A glutamine near the target's N-terminus sits at the centre of this site, with the nanobody's CDR1 and CDR3 gathered around it. The target is a bacterial DNA-binding transcriptional regulator of the XRE family. All structures and binding effects here come from computed models of the complex, not from measurement.

Target sequence: MTRLGEYLQARSINKSEVARKTGLSKPRVSELTINPTAKLRVEELYLIALAIGVKPGELLEYVCEGVKLVEQK

Starting nanobody: EVQLVESGGGLVQPGRSLTLSCAASGFDFSDSLMGWYRQAPGKQRELVAAIGRDMPVYADSVKGRFTISRDNAKNSIYLQMNSLRPEDTALYYCARKGYGDDYDDTVWGQGTQVTVSS

Predicted structure:
């Protein structure tokens, strides 16, 4: 399960409602919540945040926890 | 059998602290999303805090005041509640959160009452 998946699970967010509100397909929402290699688009993250009633920046920080700049060589 | 046993509730004055505990058994604890949810009279049950393998999720109303933690060796989660307010008064439930779209497979504890009153 992805970070996005855990976030939705904790808040009891219905994935079918996310799909309905965002216009994303149900299979796409499922992929984003389950598959750790799925590539979340910025627009998708923004839409999901709006659909679930949270600030997009809050969702971004949660999904991107631990992302760091590479070290210079 | 899946069991969740809450403890640590009580009557406290505003501004004080409480720690809730939940002991879990009957499932693979370390792979589960565990959380605290609360229900005040006449209101729907709402998220307080939840913790999976990654960082916790908090309700906006408790950020900065409450801290959830888990101890996989003891199969337990905890909720440190600081700066308690009267609006925090509720029945607090420990949960192993379900996976279905409507989360009907969630397992709930019996609840522990927290009352914040002068």
């Amino acid at each position: 399960m992805t970070r996005l998946g855990e976030y939705l699970q904790a808040r009891s967010i219905n994935k079918s409602e996310v799909a309905r509100k965002t216009g994303l397909s149900k299979p796409r929402v499922s992929e984003l919540t389950i598959n750790p290699t799925a590539k979340l688009r910025v627009e998708e993250l923004y839409l999901i945040a709006l659909a679930i009633g949270v600030k997009p920046g809050e969702l971004l920080e949660y999904v991107c926890e631990g992302v760091k700049l590479v070290e210079q060589k | 059998e899946v069991q969740l046993v809450e403890s640590g509730g009580g009557l406290v004055q505003p501004g004080r602290s409480l720690t809730l505990s939940c002991a879990a058994s009957g499932f693979d604890f370390s792979d589960s999303l565990m959380g605290w949810y609360r229900q005040a009279p006449g209101k729907q049950r709402e998220l307080v805090a939840a913790i999976g393998r990654d960082m916790p999720v908090y309700a906006d109303s408790v950020k900065g005041r409450f801290t959830i933690s888990r101890d996989n060796a003891k199969n337990s989660i905890y909720l440190q509640m600081n700066s308690l307010r009267p609006e925090d008064t509720a029945l607090y439930y420990c949960a192993r959160k379900g996976y279905g779209d409507d989360y009907d497979d969630t397992v709930w504890g019996q609840g522990t009452q927290v009352t914040v009153s002068s």

Numbering is sequential along each chain rather than by an antibody scheme. The glutamine, Gln9, shares a helix with Arg3, Glu6, Ala10 and Arg11. The binder's CDR2 and framework lie against this helix and reach the target's Tyr62, while CDR3 follows the target loop from Ser12 to Asn14. Each round is compared with the incumbent, the best design so far.

## Round 1: M55F

Met55 in CDR2 rests against the target's Tyr62 and Glu65, with a backbone hydrogen bond to Tyr62. Changing it to phenylalanine is predicted to boost binding greatly, and M55F becomes the incumbent.

Phe55 keeps the hydrogen bond and lies against Arg3 and Glu65, while the binder's Arg53 gains a backbone hydrogen bond to the target's Glu6. A residue less flexible than methionine may help settle the loop against the target.

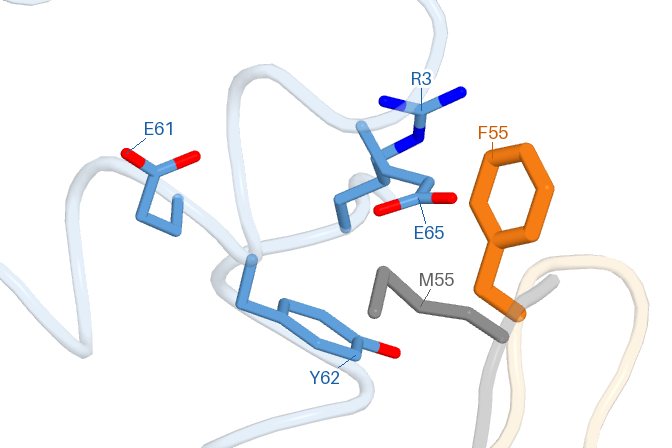
M55F beside the target's Arg3, Glu61, Tyr62 and Glu65, with the old side chain gray, the new one orange and target residues blue. Only one of the repeated predictions is pictured each time, with dashes for its possible hydrogen bonds; only those that persist from model to model count as bonds in the text.

## Round 2: D54R

The binder's Asp54 touches the target's Arg3 and forms a salt bridge with it. Reversing its charge with arginine brings a predicted loss, so the incumbent stays.

Arg54 finds no lasting contact with the target. The likely cost is the lost salt bridge, perhaps compounded by repulsion between the two arginines.

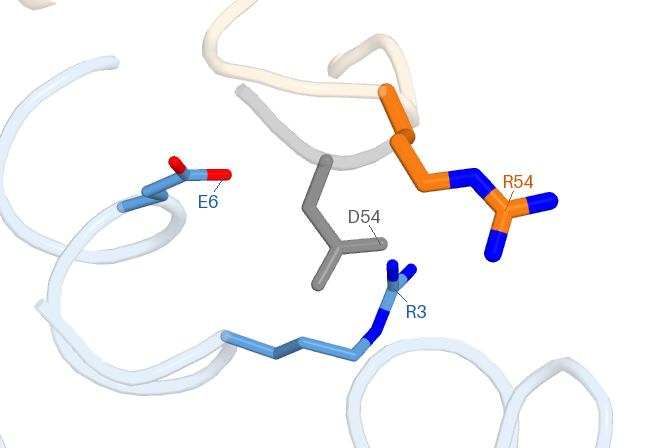
D54R with the target's Arg3 and Glu6.

## Round 3: D54F

This change trades the same aspartate, and its salt bridge to Arg3, for an uncharged aromatic ring. The variant outperforms the incumbent in silico, and D54F is carried forward alongside M55F.

Phe54 lies across the target's Thr2, Arg3 and Glu6 and makes a backbone hydrogen bond to Glu6. Charged side chains have carbon-rich stems that a ring can cover, and that broader contact appears to be worth more here than the ion pair.

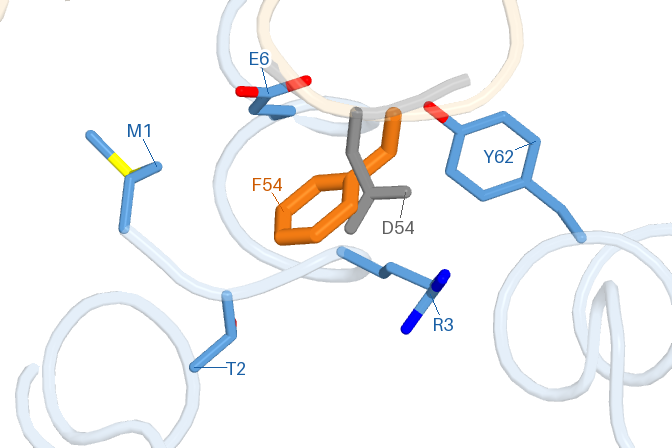
D54F with the target's Met1, Thr2, Arg3, Glu6 and Tyr62.

## Round 4: Y99F

In CDR3, Tyr99 leans on the target's Met1 and Gln9, and phenylalanine removes only its hydroxyl. The change is predicted to be harmless but offers no gain, so Tyr99 stays.

Phe99 touches the same residues, which suggests that the ring supplies the contact and the hydroxyl adds little.

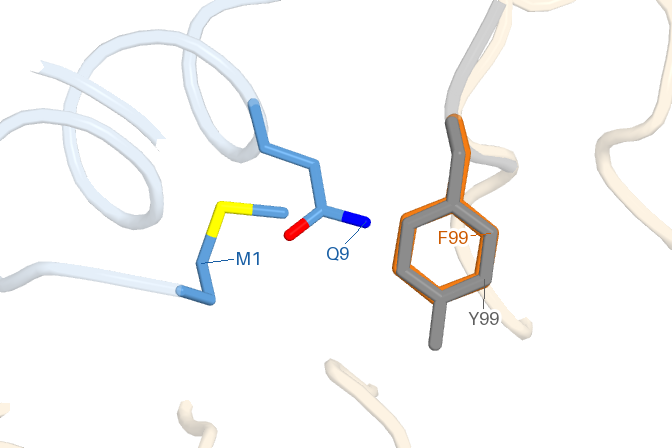
Y99F with the target's Met1 and Gln9.

## Round 5: K97S

Lys97 in CDR3 runs along the target's Gln9 and Ser12, making a backbone hydrogen bond to Gln9 and a further hydrogen bond to Ser12. Shortening it to serine is predicted to diminish binding sharply, and the change is dropped.

The variant cannot be placed reliably on the target, so there are no new contacts to interpret. Serine is probably too short to reproduce lysine's packing and polar reach.

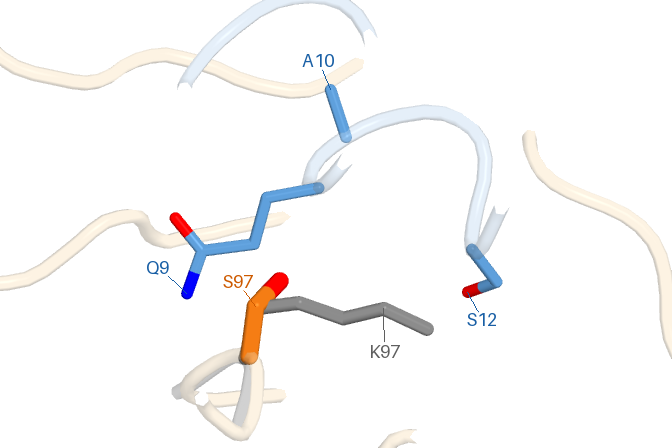
K97S with the target's Gln9, Ala10 and Ser12.

## Round 6: K97N

Asparagine, a mid-sized polar residue, replaces the binder's Lys97 where it meets Gln9 and Ser12. The result is a large predicted loss, and the incumbent stands.

Again the modelling yields no trustworthy arrangement of the complex. An amide can both donate and accept hydrogen bonds, but that ability seems insufficient without lysine's length or charge.

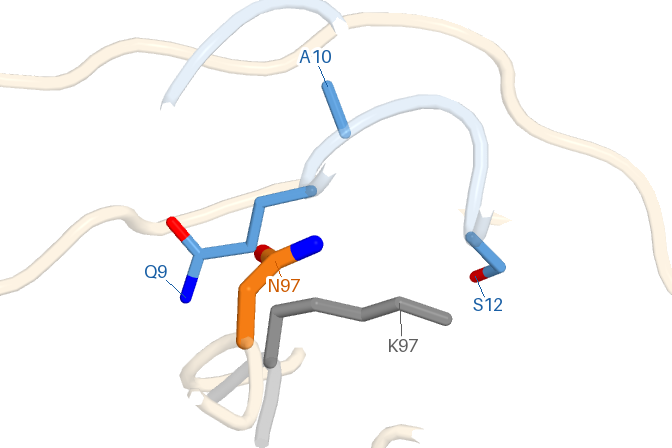
K97N with the target's Gln9, Ala10 and Ser12.

## Round 7: F54L

The binder's Phe54, which covers the target's Thr2, Arg3 and Glu6, changes to leucine, still hydrophobic but smaller and branched. This variant underperforms in silico, and Phe54 is kept.

Leu54 retains the packing against Arg3 and Glu6 and the backbone hydrogen bond, but misses Thr2. Elsewhere, the binder's Asp101 gains contact with the target's Asn14. Hydrophobicity alone apparently does not match the breadth of a flat ring.

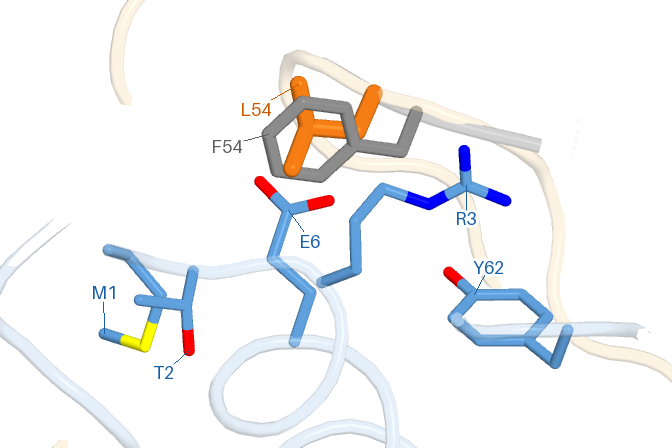
F54L with the target's Met1, Thr2, Arg3, Glu6 and Tyr62.

## Round 8: K97L

Leucine offers a purely nonpolar side chain where the binder's Lys97 packs and hydrogen-bonds with Gln9 and Ser12. The change is predicted to be very harmful and is set aside.

No dependable binding mode emerges. Leucine might mimic part of lysine's carbon chain, but it has nothing to stand in for the charged tip.

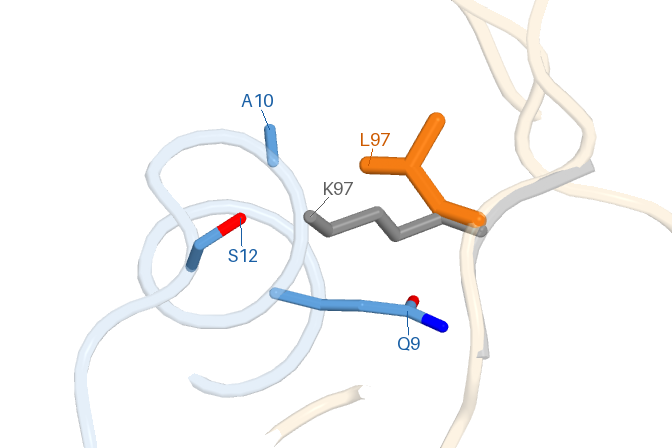
K97L with the target's Gln9, Ala10 and Ser12.

## Round 9: K97F

Phenylalanine brings a broad ring to the spot where the binder's Lys97 lies against Gln9 and Ser12. The variant underperforms by a wide margin in silico, so lysine remains.

Its position on the target is also uncertain. Since small, polar, aliphatic and aromatic replacements all fare poorly, the site probably needs a long, slender chain with a charged hydrogen-bond donor at its end, though these variants do not separate reach from charge.

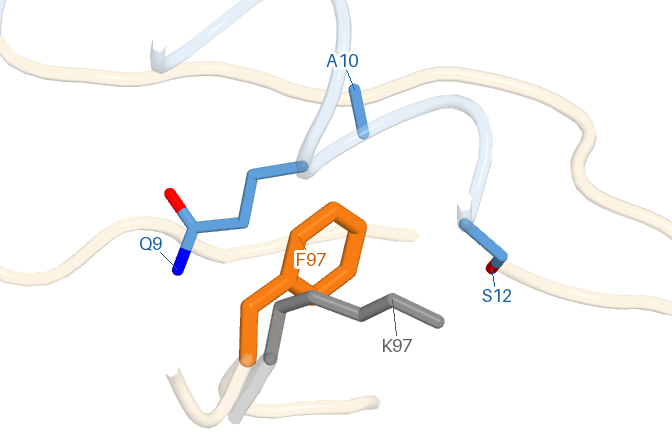
K97F, with the variant laid onto the earlier design's pose, beside the target's Gln9, Ala10 and Ser12.

## Round 10: D102S

Asp102 in CDR3 hydrogen-bonds to the target's Asn14. With the smaller, neutral serine in its place, predicted binding is essentially unchanged, and the incumbent is retained.

Ser102 only grazes Asn14. The aspartate's hydrogen bond therefore seems to contribute little, as is common when water can satisfy the same groups.

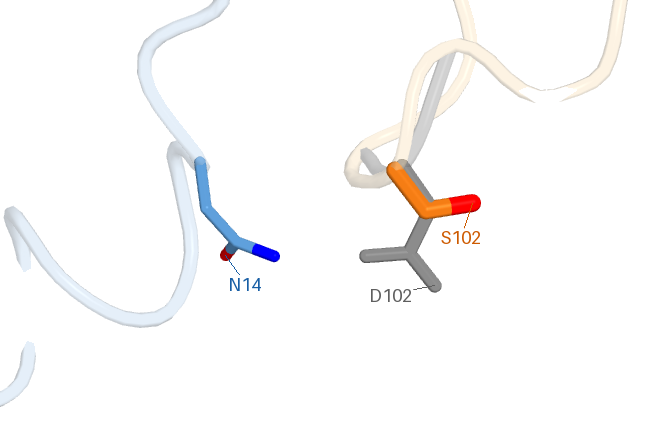
D102S with the target's Asn14.

## Round 11: L33V

Leu33 in CDR1 sits on the target's Gln9 and Ala10, and valine shortens it by one carbon. A large predicted loss follows, and Leu33 stays.

Val33 still touches both residues and adds Glu6, but the surrounding interface shifts. In the binder's framework, Tyr37 moves its hydrogen bond from the Ala10 backbone to Ser12, and Leu47 loses Ala10 and Arg11. In CDR2, Arg53 gains a salt bridge to Glu6 and Phe55 meets Glu61. These additions evidently do not compensate, so leucine may serve to keep the target helix seated against the framework.

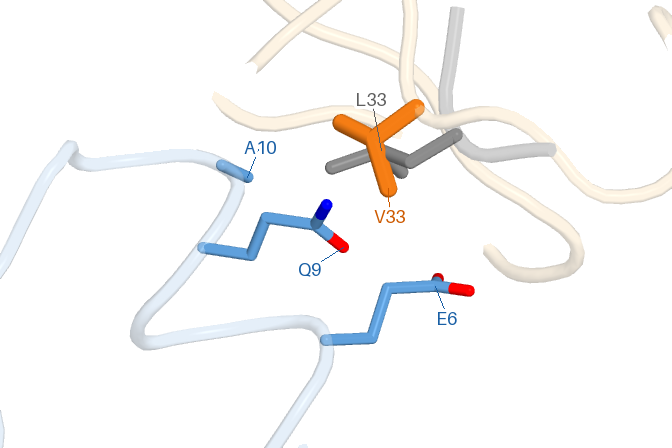
L33V with the target's Glu6, Gln9 and Ala10.

## Round 12: F55P

In the incumbent, Phe55 contacts the target's Tyr62 and Glu65 and holds a backbone hydrogen bond to Tyr62. Proline here is predicted to be harmless, though with no advantage it is not adopted.

Pro55 preserves the hydrogen bond and rests against Arg3 and Glu65. Aromaticity thus looks unnecessary. Both residues are less flexible than methionine, which may be what suits this position, although the contacts alone do not establish that.

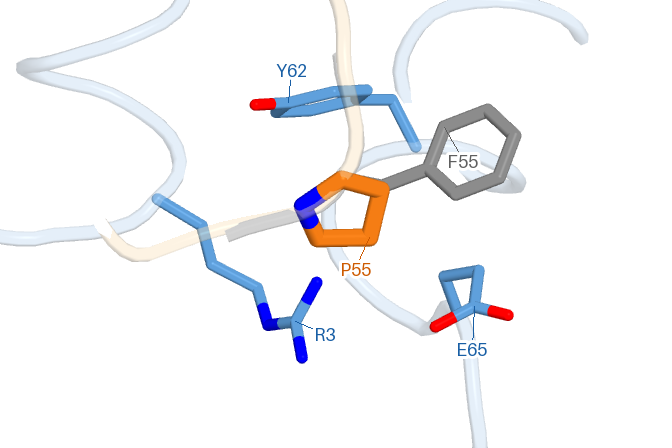
F55P with the target's Arg3, Tyr62 and Glu65.

## Round 13: D101Y

Asp101 in CDR3 makes a backbone hydrogen bond to the target's Asn14, a hydrogen bond to Ser16 and a salt bridge with Lys26. Substituting tyrosine is predicted to diminish binding, and the aspartate is kept.

Tyr101 holds the backbone bond and leans on Lys15, but the links to Ser16 and Lys26 disappear, as does the backbone bond from the binder's Lys97 to Gln9. This polar, positively charged patch seems to prefer a small acid to a ring.

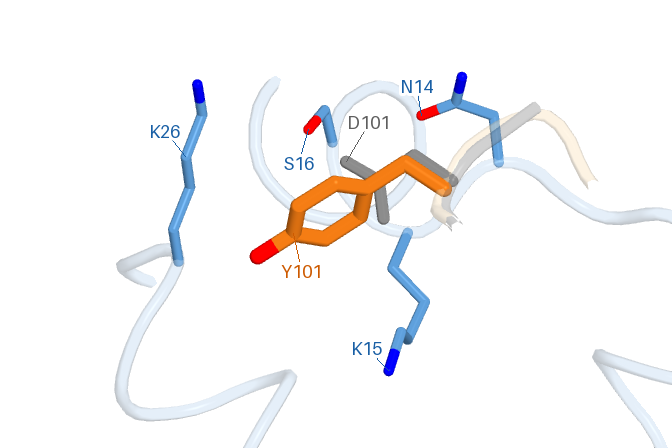
D101Y with the target's Asn14, Lys15, Ser16 and Lys26.

## Round 14: F54E

Glutamate puts an acid, longer than the original aspartate, where the binder's Phe54 covers Thr2, Arg3 and Glu6. The change is predicted to be harmful and is not carried forward.

Glu54 merely brushes Arg3 and Glu6, forming no salt bridge, although the binder's Phe55 picks up contact with Arg3. Losing the ring's packing and the backbone bond to Glu6 is the likely cause, and Glu6 may also repel the new carboxylate.

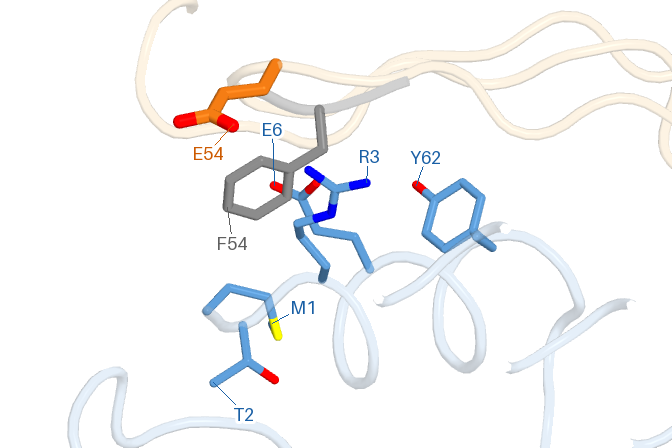
F54E with the target's Met1, Thr2, Arg3, Glu6 and Tyr62.

## Round 15: Y103I

Tyr103 in CDR3 nestles against the target's Gln9, Ser12 and Ile13 and hydrogen-bonds to the Ile13 backbone. With isoleucine there, the design underperforms badly in silico, and the incumbent holds.

Ile103 makes no stable contact, and the binder's Lys97 loses its backbone bond to Gln9 and its packing against Ser12. New links from the binder's Asp102 to Ser16 and Lys26 do not make up the difference. The tyrosine probably both grips the target and positions the rest of CDR3.

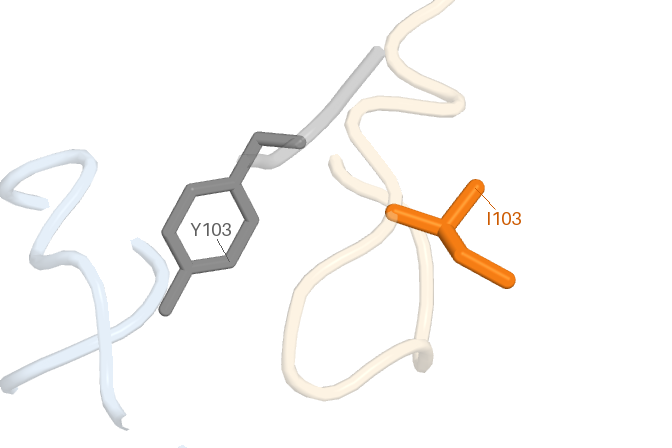
Y103I, with the old binder laid onto the new pose and no target residue close enough to draw.

## Round 16: Y103G

Glycine removes the binder's Tyr103 side chain altogether from its place beside Gln9, Ser12 and Ile13. This is a predicted loss, though a smaller one than with isoleucine, and Tyr103 stays.

Gly103 has no persistent contact either. The binder's Lys97 lets go of Gln9, Leu33 exchanges Ala10 for Met1, and Tyr99 gains hydrogen bonds to Met1 and Lys15. A flexible glycine may let the loop find partial substitutes that a stiff, branched isoleucine does not allow.

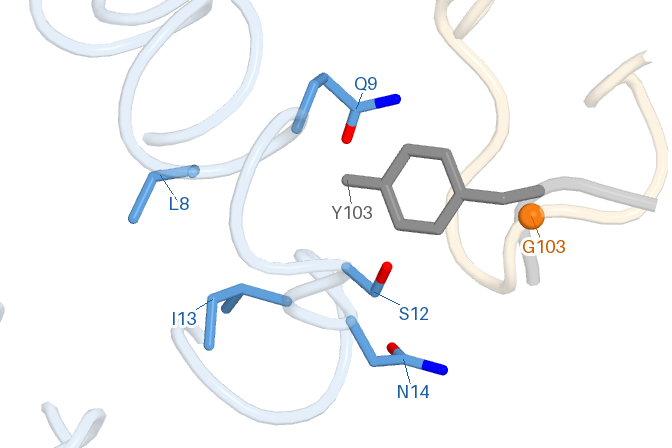
Y103G with the target's Leu8, Gln9, Ser12, Ile13 and Asn14.

## The resulting design

The best design overall carries M55F and D54F: EVQLVESGGGLVQPGRSLTLSCAASGFDFSDSLMGWYRQAPGKQRELVAAIGRFFPVYADSVKGRFTISRDNAKNSIYLQMNSLRPEDTALYYCARKGYGDDYDDTVWGQGTQVTVSS

It far outperforms the starting nanobody in silico, and its interface is predicted with moderate confidence.

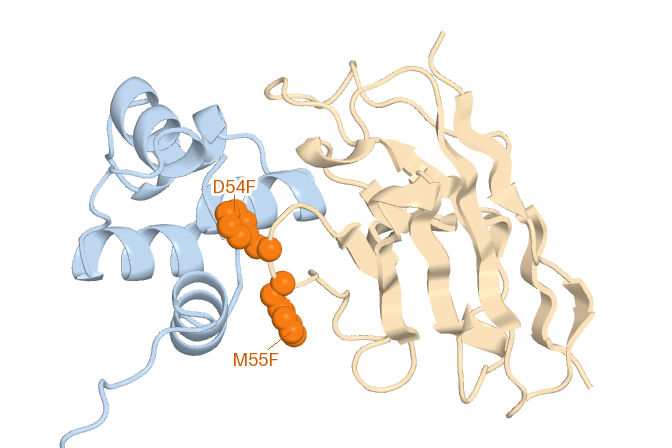
The whole final complex, with the target pale blue, the binder pale orange and the side chains changed by D54F and M55F as orange spheres.

## What this target wants

The predictions favor a binder that holds the target from Gln9 to Ile13 through Lys97, Tyr103 and Leu33. That means a long, positively charged hydrogen-bond donor at 97, an aromatic ring able to hydrogen-bond to the target backbone at 103, and a hydrophobic side chain with leucine's reach at 33. Every replacement tried at these positions is a predicted loss, even the conservative valine at 33.

In CDR2, the models favor a broad aromatic residue at 54 to cover the target's Thr2, Arg3 and Glu6, and phenylalanine or proline over methionine at 55, with the backbone bond to Tyr62 intact. They argue against leucine or either charge at 54, and against trading the binder's Asp101, which faces Ser16 and Lys26, for a bulky ring. The hydroxyl of Tyr99 and the carboxylate of Asp102 appear dispensable, so those parts of the binder leave room for variation.